The target was an SMI1/KNR4 family protein from Bacillaceae.

Target sequence: MIHNGQRDEYIAVIENYTLLSLEEILYTWQTLKELLDGGEFEDFSEIEPIGPVKKEFWWNPRWISIATNGGGDDICIDLDPDEGGKIGKIITFWHDWEQREVIADSLEEWITATISHTDH

Starting antibody Fv, numbered sequentially along each chain: VH: EVKLVESGGGLVQPGGSLRLSCATSGFAFGYHYFAWVRQPPGKALEWLAFIGDAYEDGTTDYSASVKGRFTISRDNSQSILYLQMNTLRAEDSATYYCARVKGGRSAFNYWGQGTLVTVSA VL: QVLMTQTPLSLPVSLGDQASISCRSSQSLLDSNGRSRLEWYLQKPGQSPKLLIYKESVRFSGVPDRFSGSGSGTDFTLKISRVEAEDLGVYYCFQHLYYPHTFGGGTKLEIK

Predicted complex (target, then binder):
Amino acid sequence: MIHNGQRDEYIAVIENYTLLSLEEILYTWQTLKELLDGGEFEDFSEIEPIGPVKKEFWWNPRWISIATNGGGDDICIDLDPDEGGKIGKIITFWHDWEQREVIADSLEEWITATISHTDH
Amino acid sequence: EVKLVESGGGLVQPGGSLRLSCATSGFAFGYHYFAWVRQPPGKALEWLAFIGDAYEDGTTDYSASVKGRFTISRDNSQSILYLQMNTLRAEDSATYYCARVKGGRSAFNYWGQGTLVTVSA
Amino acid sequence: QVLMTQTPLSLPVSLGDQASISCRSSQSLLDSNGRSRLEWYLQKPGQSPKLLIYKESVRFSGVPDRFSGSGSGTDFTLKISRVEAEDLGVYYCFQHLYYPHTFGGGTKLEIK
């Protein structure tokens, strides 16, 4: 995320993310699950979804991180969408910011867009 | 139990230096932002500085009153927040508080008890 | 820097009274996402400050419902519906949208 000049607010920019291996996917999920079970998210703000992402979770155990920027911000598969959402759609996860945004309707769609972008 | 404990305050002469520490426990230190806030005796609270979490490499900001003289830092392995105070002035005399930022970059939900700094000739 | 002006500076009350404390900012505290970056803190005598209200009107965990906050981007109000002895102390508003972040000057709630 990028700081907005003299204002203390972020402009959401997701760049330079790396796909996770299967072991890294599991490790990331386990780490977030331990934080959740330890009550670490109890004091966090309610999320602000853009698209059908359930509001009651800072991190939902049914969100599977598949890519990361190395700073705790992930791209996730959403296996527990809010009403009207597609199971398996791709959402953003920010470790320190409440926005959650649908960025693709499926993993295949997201990968295809990402591969096209990186062919340069 | 979330706990923050400041230490390192005391008497110092103008132009001197002190380093304040904020020892923390009861939460995942690296996942949180922190701030220092001071209060001169009988006066209002003054925000001094913040530092981003372990993922926000080098992210800090300062009030104009202390920028260039004070440095906020963190030791994630020991779960300790620091404030290095250089070129101290009489007007820096205050109780200094460390505070944890609520997740989602909202508010100061936990505060330490404060440590007193007195700068006098 | 953003000026935070609190009124009154001192608010004498009887226990059980309603109390109203005002805070005015020199600039709007609505961020690009429509969130108000305004908070209220209480500092009881001899204690550290404690969070009461964040996002203008959201009570922090454990804060009684007799506390309520409201505002209009630059004008903010903290209300206490029935003042109790434990509510006495100094109330501060705080903005964290603009650097440097700034507190108001405080309002002392005290017994008549």
């Amino acid at each position: 995320m990028i700081h907005n000049g003299q204002r203390d607010e972020y402009i959401a920019v997701i760049e330079n993310y790396t796909l996770l291996s299967l072991e890294e996917i599991l490790y990331t999920w386990q780490t977030l699950k331990e934080l959740l079970d330890g009550g670490e998210f109890e004091d966090f703000s309610e999320i602000e979804p853009i698209g059908p992402v359930k509001k009651e979770f800072w991190w939902n155990p049914r969100w599977i991180s598949i890519a990361t920027n190395g700073g705790g911000d992930d791209i996730c598969i959403d296996l527990d969408p809010d009403e009207g959402g597609k199971i398996g759609k791709i959402i953003t996860f920010w470790h320190d910011w409440e926005q959650r945004e649908v960025i693709a309707d499926s993993l295949e769609e997201w990968i295809t867009a990402t591969i096209s972008h990186t062919d340069h | 139990e979330v706990k923050l404990v400041e230490s390192g305050g005391g008497l110092v002469q103008p132009g001197g230096s002190l380093r304040l520490s904020c020892a923390t426990s009861g939460f995942a230190f690296g996942y949180h932002y922190f701030a220092w806030v001071r209060q001169p005796p009988g006066k209002a609270l003054e925000w001094l500085a913040f530092i981003g979490d372990a993922y926000e490499d080098g992210t800090t900001d300062y009030s104009a009153s202390v920028k260039g003289r004070f440095t906020i830092s963190r030791d994630n392995s020991q779960s300790i927040l620091y404030l290095q105070m250089n070129t101290l002035r009489a007007e820096d005399s205050a109780t200094y508080y460390c505070a944890r930022v609520k997740g989602g970059r909202s508010a100061f939900n936990y505060w330490g008890q404060g440590t007193l700094v007195t700068v006098s000739a | 820097q953003v000026l935070m002006t609190q009124t009154p500076l001192s608010l004498p009350v009887s226990l059980g009274d309603q109390a109203s404390i005002s805070c005015r900012s020199s600039q709007s505290l609505l961020d690009s996402n429509g969130r108000s970056r305004l908070e209220w803190y209480l500092q009881k005598p001899g204690q550290s400050p404690k969070l009461l209200i964040y996002k203008e009107s959201v009570r922090f965990s454990g804060v009684p419902d007799r506390f309520s906050g409201s505002g209009s981007g630059t004008d903010f109000t903290l209300k206490i519906s029935r003042v109790e002895a434990e509510d006495l102390g100094v109330y501060y508003c705080f903005q964290h949208l603009y650097y440097p972040h700034t507190f108001g000057g405080g309002t002392k709630l005290e017994i008549k």

All structures and binding effects here are model predictions, and experiments might show something different.

We began by checking heavy Glu56Lys with light Asn33Leu in silico, and the pair looked like a major upgrade. The starting antibody had no reliable binding pose, but this mutant did. Heavy Lys56, in CDR-H2, formed a salt bridge with the target's Asp96 and a hydrogen bond to its Tyr10. Light Leu33, in CDR-L1, settled against target Glu48, Trp97, Glu98 and Gln99. Swapping a negative charge for a positive one plausibly suited this acidic surface, though neither mutation was tested alone. The mutant became the reference.

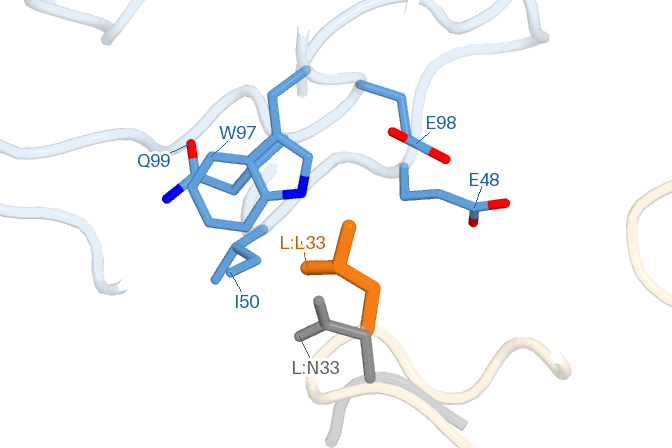
Light Asn33Leu beside target Glu48, Trp97, Glu98 and Gln99, with the old side chain gray, the new one orange and target residues blue. Dashes in these pictures mark polar contacts in a single prediction; the description keeps to bonds found in a majority of the models.

Heavy Tyr31Leu, heavy Gly104Leu and light Ser32His gave a large predicted loss of affinity. In the reference, heavy Tyr31 lay against target Leu35, light Ser32 hydrogen-bonded to target Glu9, and heavy Gly104, in CDR-H3, grazed the target around Trp58 and Asp96. The mutant could not be placed with any confidence, so the cause stayed uncertain, and we kept the reference.

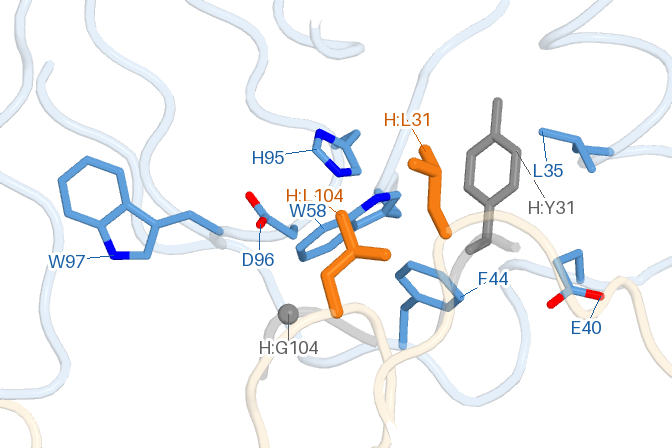
Heavy Tyr31Leu and Gly104Leu, laid onto the reference pose, near target Leu35, Phe44, Trp58 and Asp96.

The combination of heavy His32Arg, light Arg35Lys and light Phe60Tyr was probably tighter than the reference, according to the model. In CDR-H1, heavy His32 had hydrogen-bonded to target Glu40. Arginine, longer and reliably charged, made salt bridges to both Glu40 and Asp43 while keeping contact with Phe44, which may explain the gain. Light Lys35 preserved the salt bridge to target Glu48, and light Tyr60 just brushed target Asp43. Although heavy Lys56 lost its earlier polar bonds, all three mutations went forward.

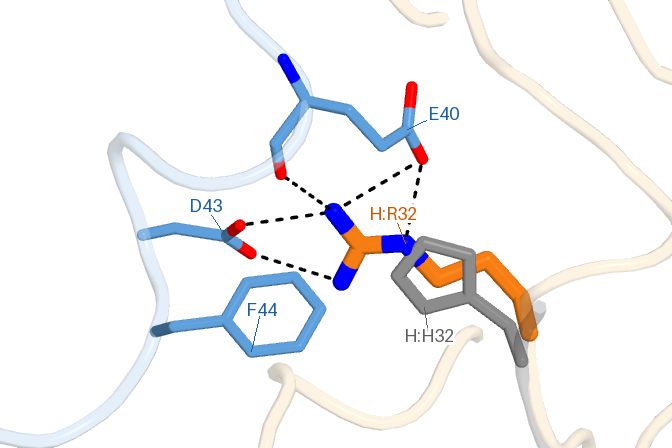
Heavy His32Arg with target Glu40, Asp43 and Phe44.

Set against that reference, heavy Tyr55Leu, heavy Gly104His and light Leu97Gln were computed to be worse. Heavy Tyr55 had covered target Gly71, Gly72 and His95, whereas leucine reached only His95. Light Gln97 gave up the leucine's contacts with target Arg7 and Asp8. Heavy His104 did press against target Phe44, Trp58 and Asp96, but apparently that was not enough, and the mutant was dropped.

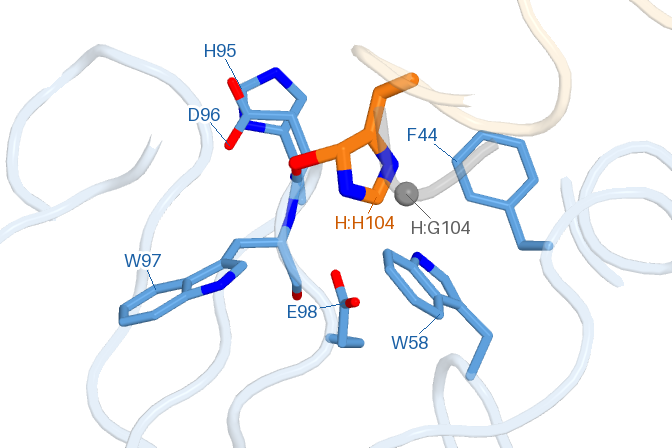
Heavy Gly104His among target Phe44, Trp58 and Asp96.

Checked computationally, heavy Tyr55Trp with heavy Gly103Pro looked like a downgrade. The tryptophan covered the same target residues as the tyrosine. The proline leaned on target Phe44 and Trp58, where glycine had made only glancing contacts, and heavy Lys102 lost its packing against target Asp43. Proline may have constrained CDR-H3 awkwardly, but the contacts gave no clear explanation. The reference stood.

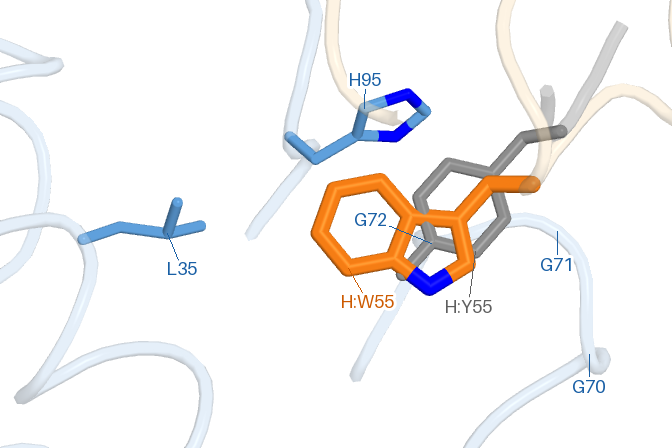
Heavy Tyr55Trp beside target Gly71, Gly72 and His95.

For heavy Gly104Arg with light Tyr54Arg, predicted affinity fell sharply. Heavy Arg104 gained a salt bridge to target Asp96 and a contact with Tyr10, but its neighbor, heavy Arg105, lost its packing against those same residues. Light position 54, in the framework, merely traded a faint contact with target Ser45 for one with Glu46. Extra positive charge did not guarantee a gain, and neither mutation was kept.

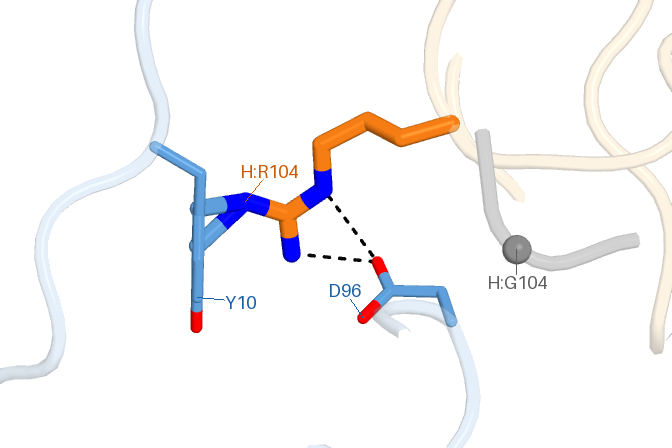
Heavy Gly104Arg near target Tyr10 and Asp96, with the reference laid onto the mutant's pose.

We flagged heavy Gly103Leu with light Tyr99Ile as probably much looser than the reference in the prediction. In CDR-L3, isoleucine kept the backbone bond to target Gln6 but lacked the tyrosine's hydrogen bond to Asp8. Heavy Leu103 rested on target Phe44, Trp58 and Asp96, while heavy Arg105 again left Tyr10 and Asp96. Added bulk may have disturbed the loop. We set the pair aside.

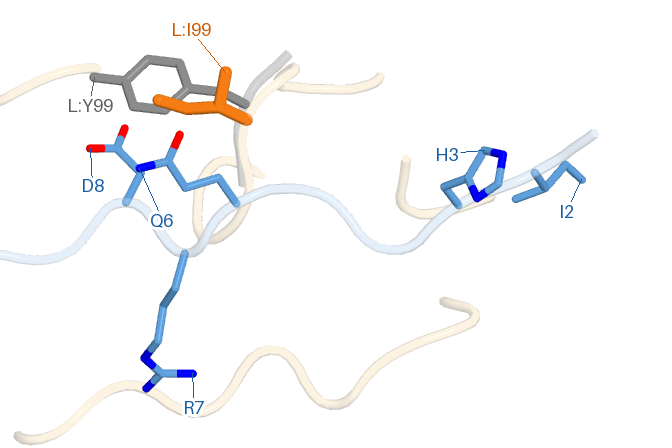
Light Tyr99Ile beside target Gln6, Arg7 and Asp8.

Compared with the reference, heavy Tyr55Trp, Lys102Gln and Ser106Phe were modelled as better. This time the broad tryptophan ring reached target Leu32 and Leu35 as well as Gly71, Gly72 and His95, plausibly burying more hydrophobic surface. Heavy Gln102 kept the hydrogen bond to the target's Asp43 backbone, lost the one to Ser45 and lay against Phe44. Heavy Phe106 had no lasting contact. Since the tryptophan had also appeared in a losing mutant, its companions seemed to matter. This became the reference.

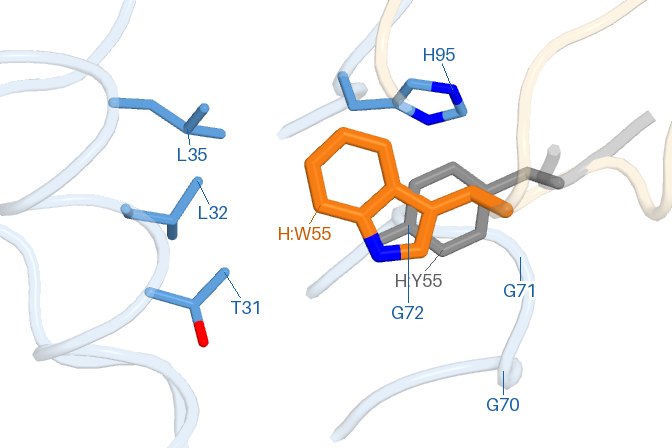
Heavy Tyr55Trp with target Leu32, Leu35, Gly71, Gly72 and His95.

In silico, heavy Arg32Tyr with heavy Asn109Thr looked like a severe downgrade. Tyrosine could still hydrogen-bond to target Glu40, but both salt bridges vanished. Threonine touched target Phe44 instead of making the asparagine's hydrogen bond to Asp43. The pose shifted, and heavy Trp55 left target Leu35. This suggested that the acidic pair helped anchor the antibody, so far as a double mutant could show. The reference was unchanged.

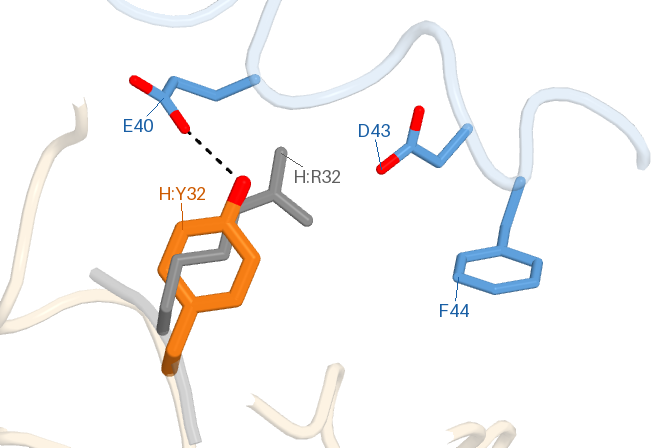
Heavy Arg32Tyr facing target Glu40, Asp43 and Phe44.

Heavy Tyr31Phe with light Tyr98His brought a predicted gain in affinity. Without the hydroxyl, the ring at heavy 31 still sat against target Thr31 and Leu35, and light 98 made no stable contact before or after. Elsewhere, heavy Lys56 gained a hydrogen bond to the target's Gly71 backbone, and heavy Phe106 met target Ile2. The mutated residues' own contacts did not explain the gain. Both were carried forward.

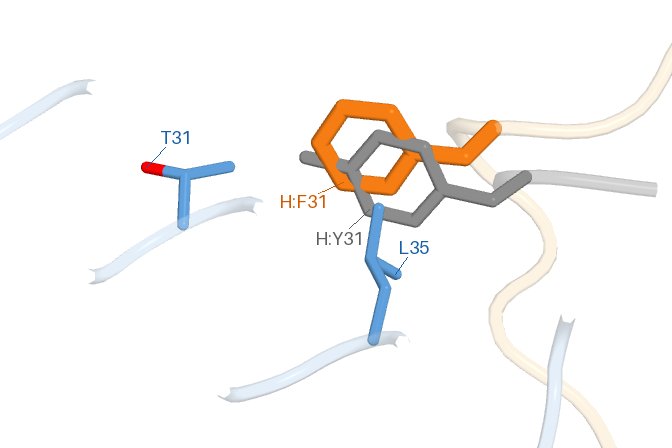
Heavy Tyr31Phe against target Thr31 and Leu35.

Heavy Phe31Tyr, Gly103Pro and Arg105Pro were expected to bind far more loosely than the reference. Heavy Gly103 had made a backbone hydrogen bond with target Ser45, and heavy Arg105 a salt bridge with target Glu98. Proline has neither a backbone NH nor a charge, and both bonds disappeared despite new nonpolar contacts. Heavy Tyr31 touched only target Leu35, and heavy Arg32 lost its bridge to target Asp43. None was retained.

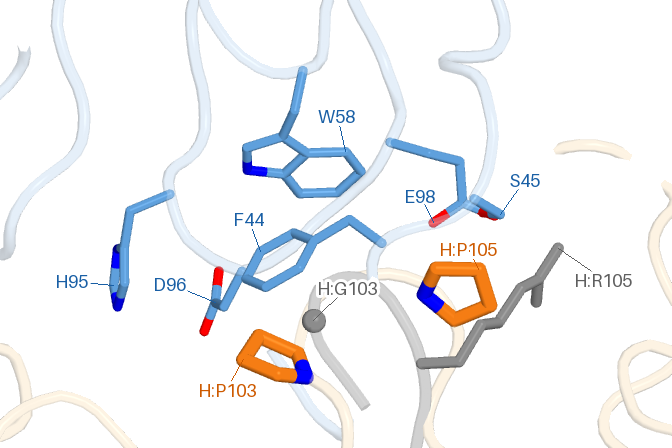
Heavy Arg105Pro and Gly103Pro near target Phe44, Ser45, Trp58, Asp96 and Glu98.

Against the same reference, heavy Arg105Pro with light Val58Tyr was computed to be far worse. Light Val58, in CDR-L2, had only skimmed target Glu46, while heavy Arg105 had paired with target Glu98. No dependable pose emerged, leaving the loss of that charge a suspect rather than a demonstrated cause. The reference stayed.

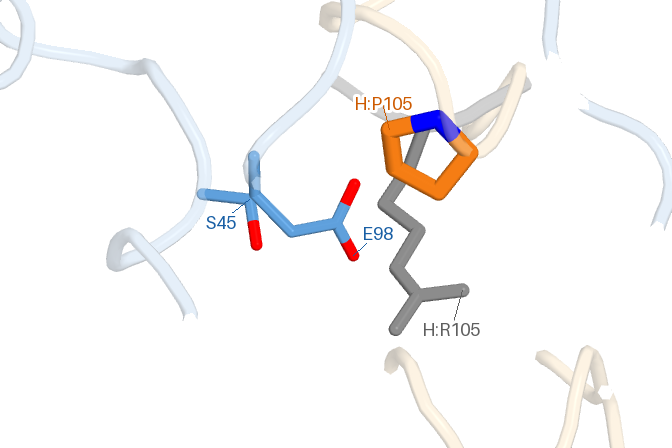
Heavy Arg105Pro, laid onto the reference pose, near target Ser45 and Glu98.

We checked heavy Gly103Pro, heavy Arg105Pro and light Val58Tyr together, and the prediction was a steep downgrade. Light Tyr58 hydrogen-bonded to target Glu48, but light Lys55 lost its bonds to target Ser45 and Glu46. The prolines again forfeited the backbone bond to target Ser45 and the salt bridge to Glu98, probably a poor exchange. This mutant was also dropped.

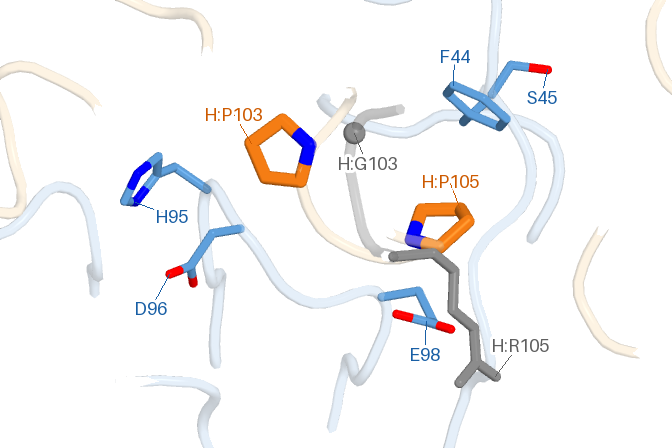
Heavy Gly103Pro and Arg105Pro beside target Ser45, Asp96 and Glu98.

Heavy Gly104Val, heavy Phe106Trp and light His101Tyr led to a predicted affinity loss. Heavy Val104 hardly reached the target, heavy Trp106 lost the phenylalanine's contact with target Ile2, and light 101 remained out of steady contact. Heavy Gly103 also lost its bond to target Ser45, hinting that the branched valine altered the loop's shape. We kept the reference.

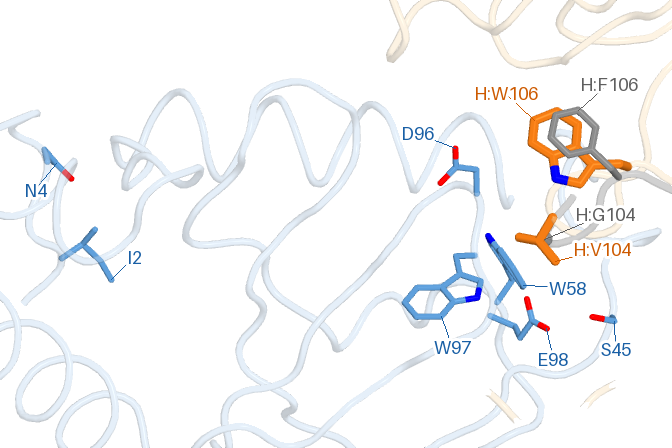
Heavy Gly104Val and Phe106Trp near target Ile2, Ser45 and Glu98.

The best design was therefore the mutant that introduced heavy Tyr31Phe and light Tyr98His. It also carried heavy His32Arg, Tyr55Trp, Glu56Lys, Lys102Gln and Ser106Phe, and light Asn33Leu, Arg35Lys and Phe60Tyr. It was predicted to bind far better than the start, with a confidently modelled interface.

Final sequence: VH: EVKLVESGGGLVQPGGSLRLSCATSGFAFGFRYFAWVRQPPGKALEWLAFIGDAWKDGTTDYSASVKGRFTISRDNSQSILYLQMNTLRAEDSATYYCARVQGGRFAFNYWGQGTLVTVSA VL: QVLMTQTPLSLPVSLGDQASISCRSSQSLLDSLGKSRLEWYLQKPGQSPKLLIYKESVRYSGVPDRFSGSGSGTDFTLKISRVEAEDLGVYYCFQHLHYPHTFGGGTKLEIK

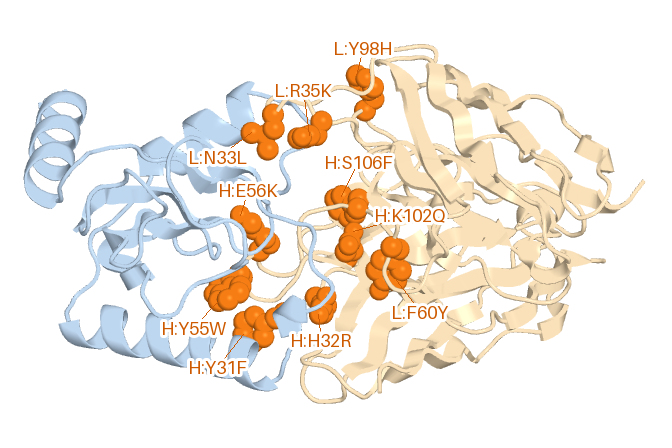
The final complex, with the target pale blue, the antibody pale orange and side chains that differ from the start as orange spheres.

So what did this target want? The predictions favored positive side chains placed against particular target acids: heavy Arg32 at Glu40 and Asp43, heavy Arg100 at Asp43, heavy Lys56 at Asp73, heavy Arg105 at Glu98, light Lys35 at Glu48, and light Lys55 at Glu48 and Glu98. They favored aromatic rings at heavy 31 and 55, over target Leu35 and the patch around Gly71 and His95, and a leucine at light 33 against target Trp97. Polar heavy Gln102 and Asn109 supplied hydrogen bonds to target Asp43.

The predictions disfavored crowding or stiffening the tip of CDR-H3. Every mutant that replaced heavy Gly103 or Gly104, or put proline at heavy 105, fared worse, even when it added contacts. Those mutations always came with others, so the blame remained an inference, but the models pointed to keeping both glycines and the arginine beside them.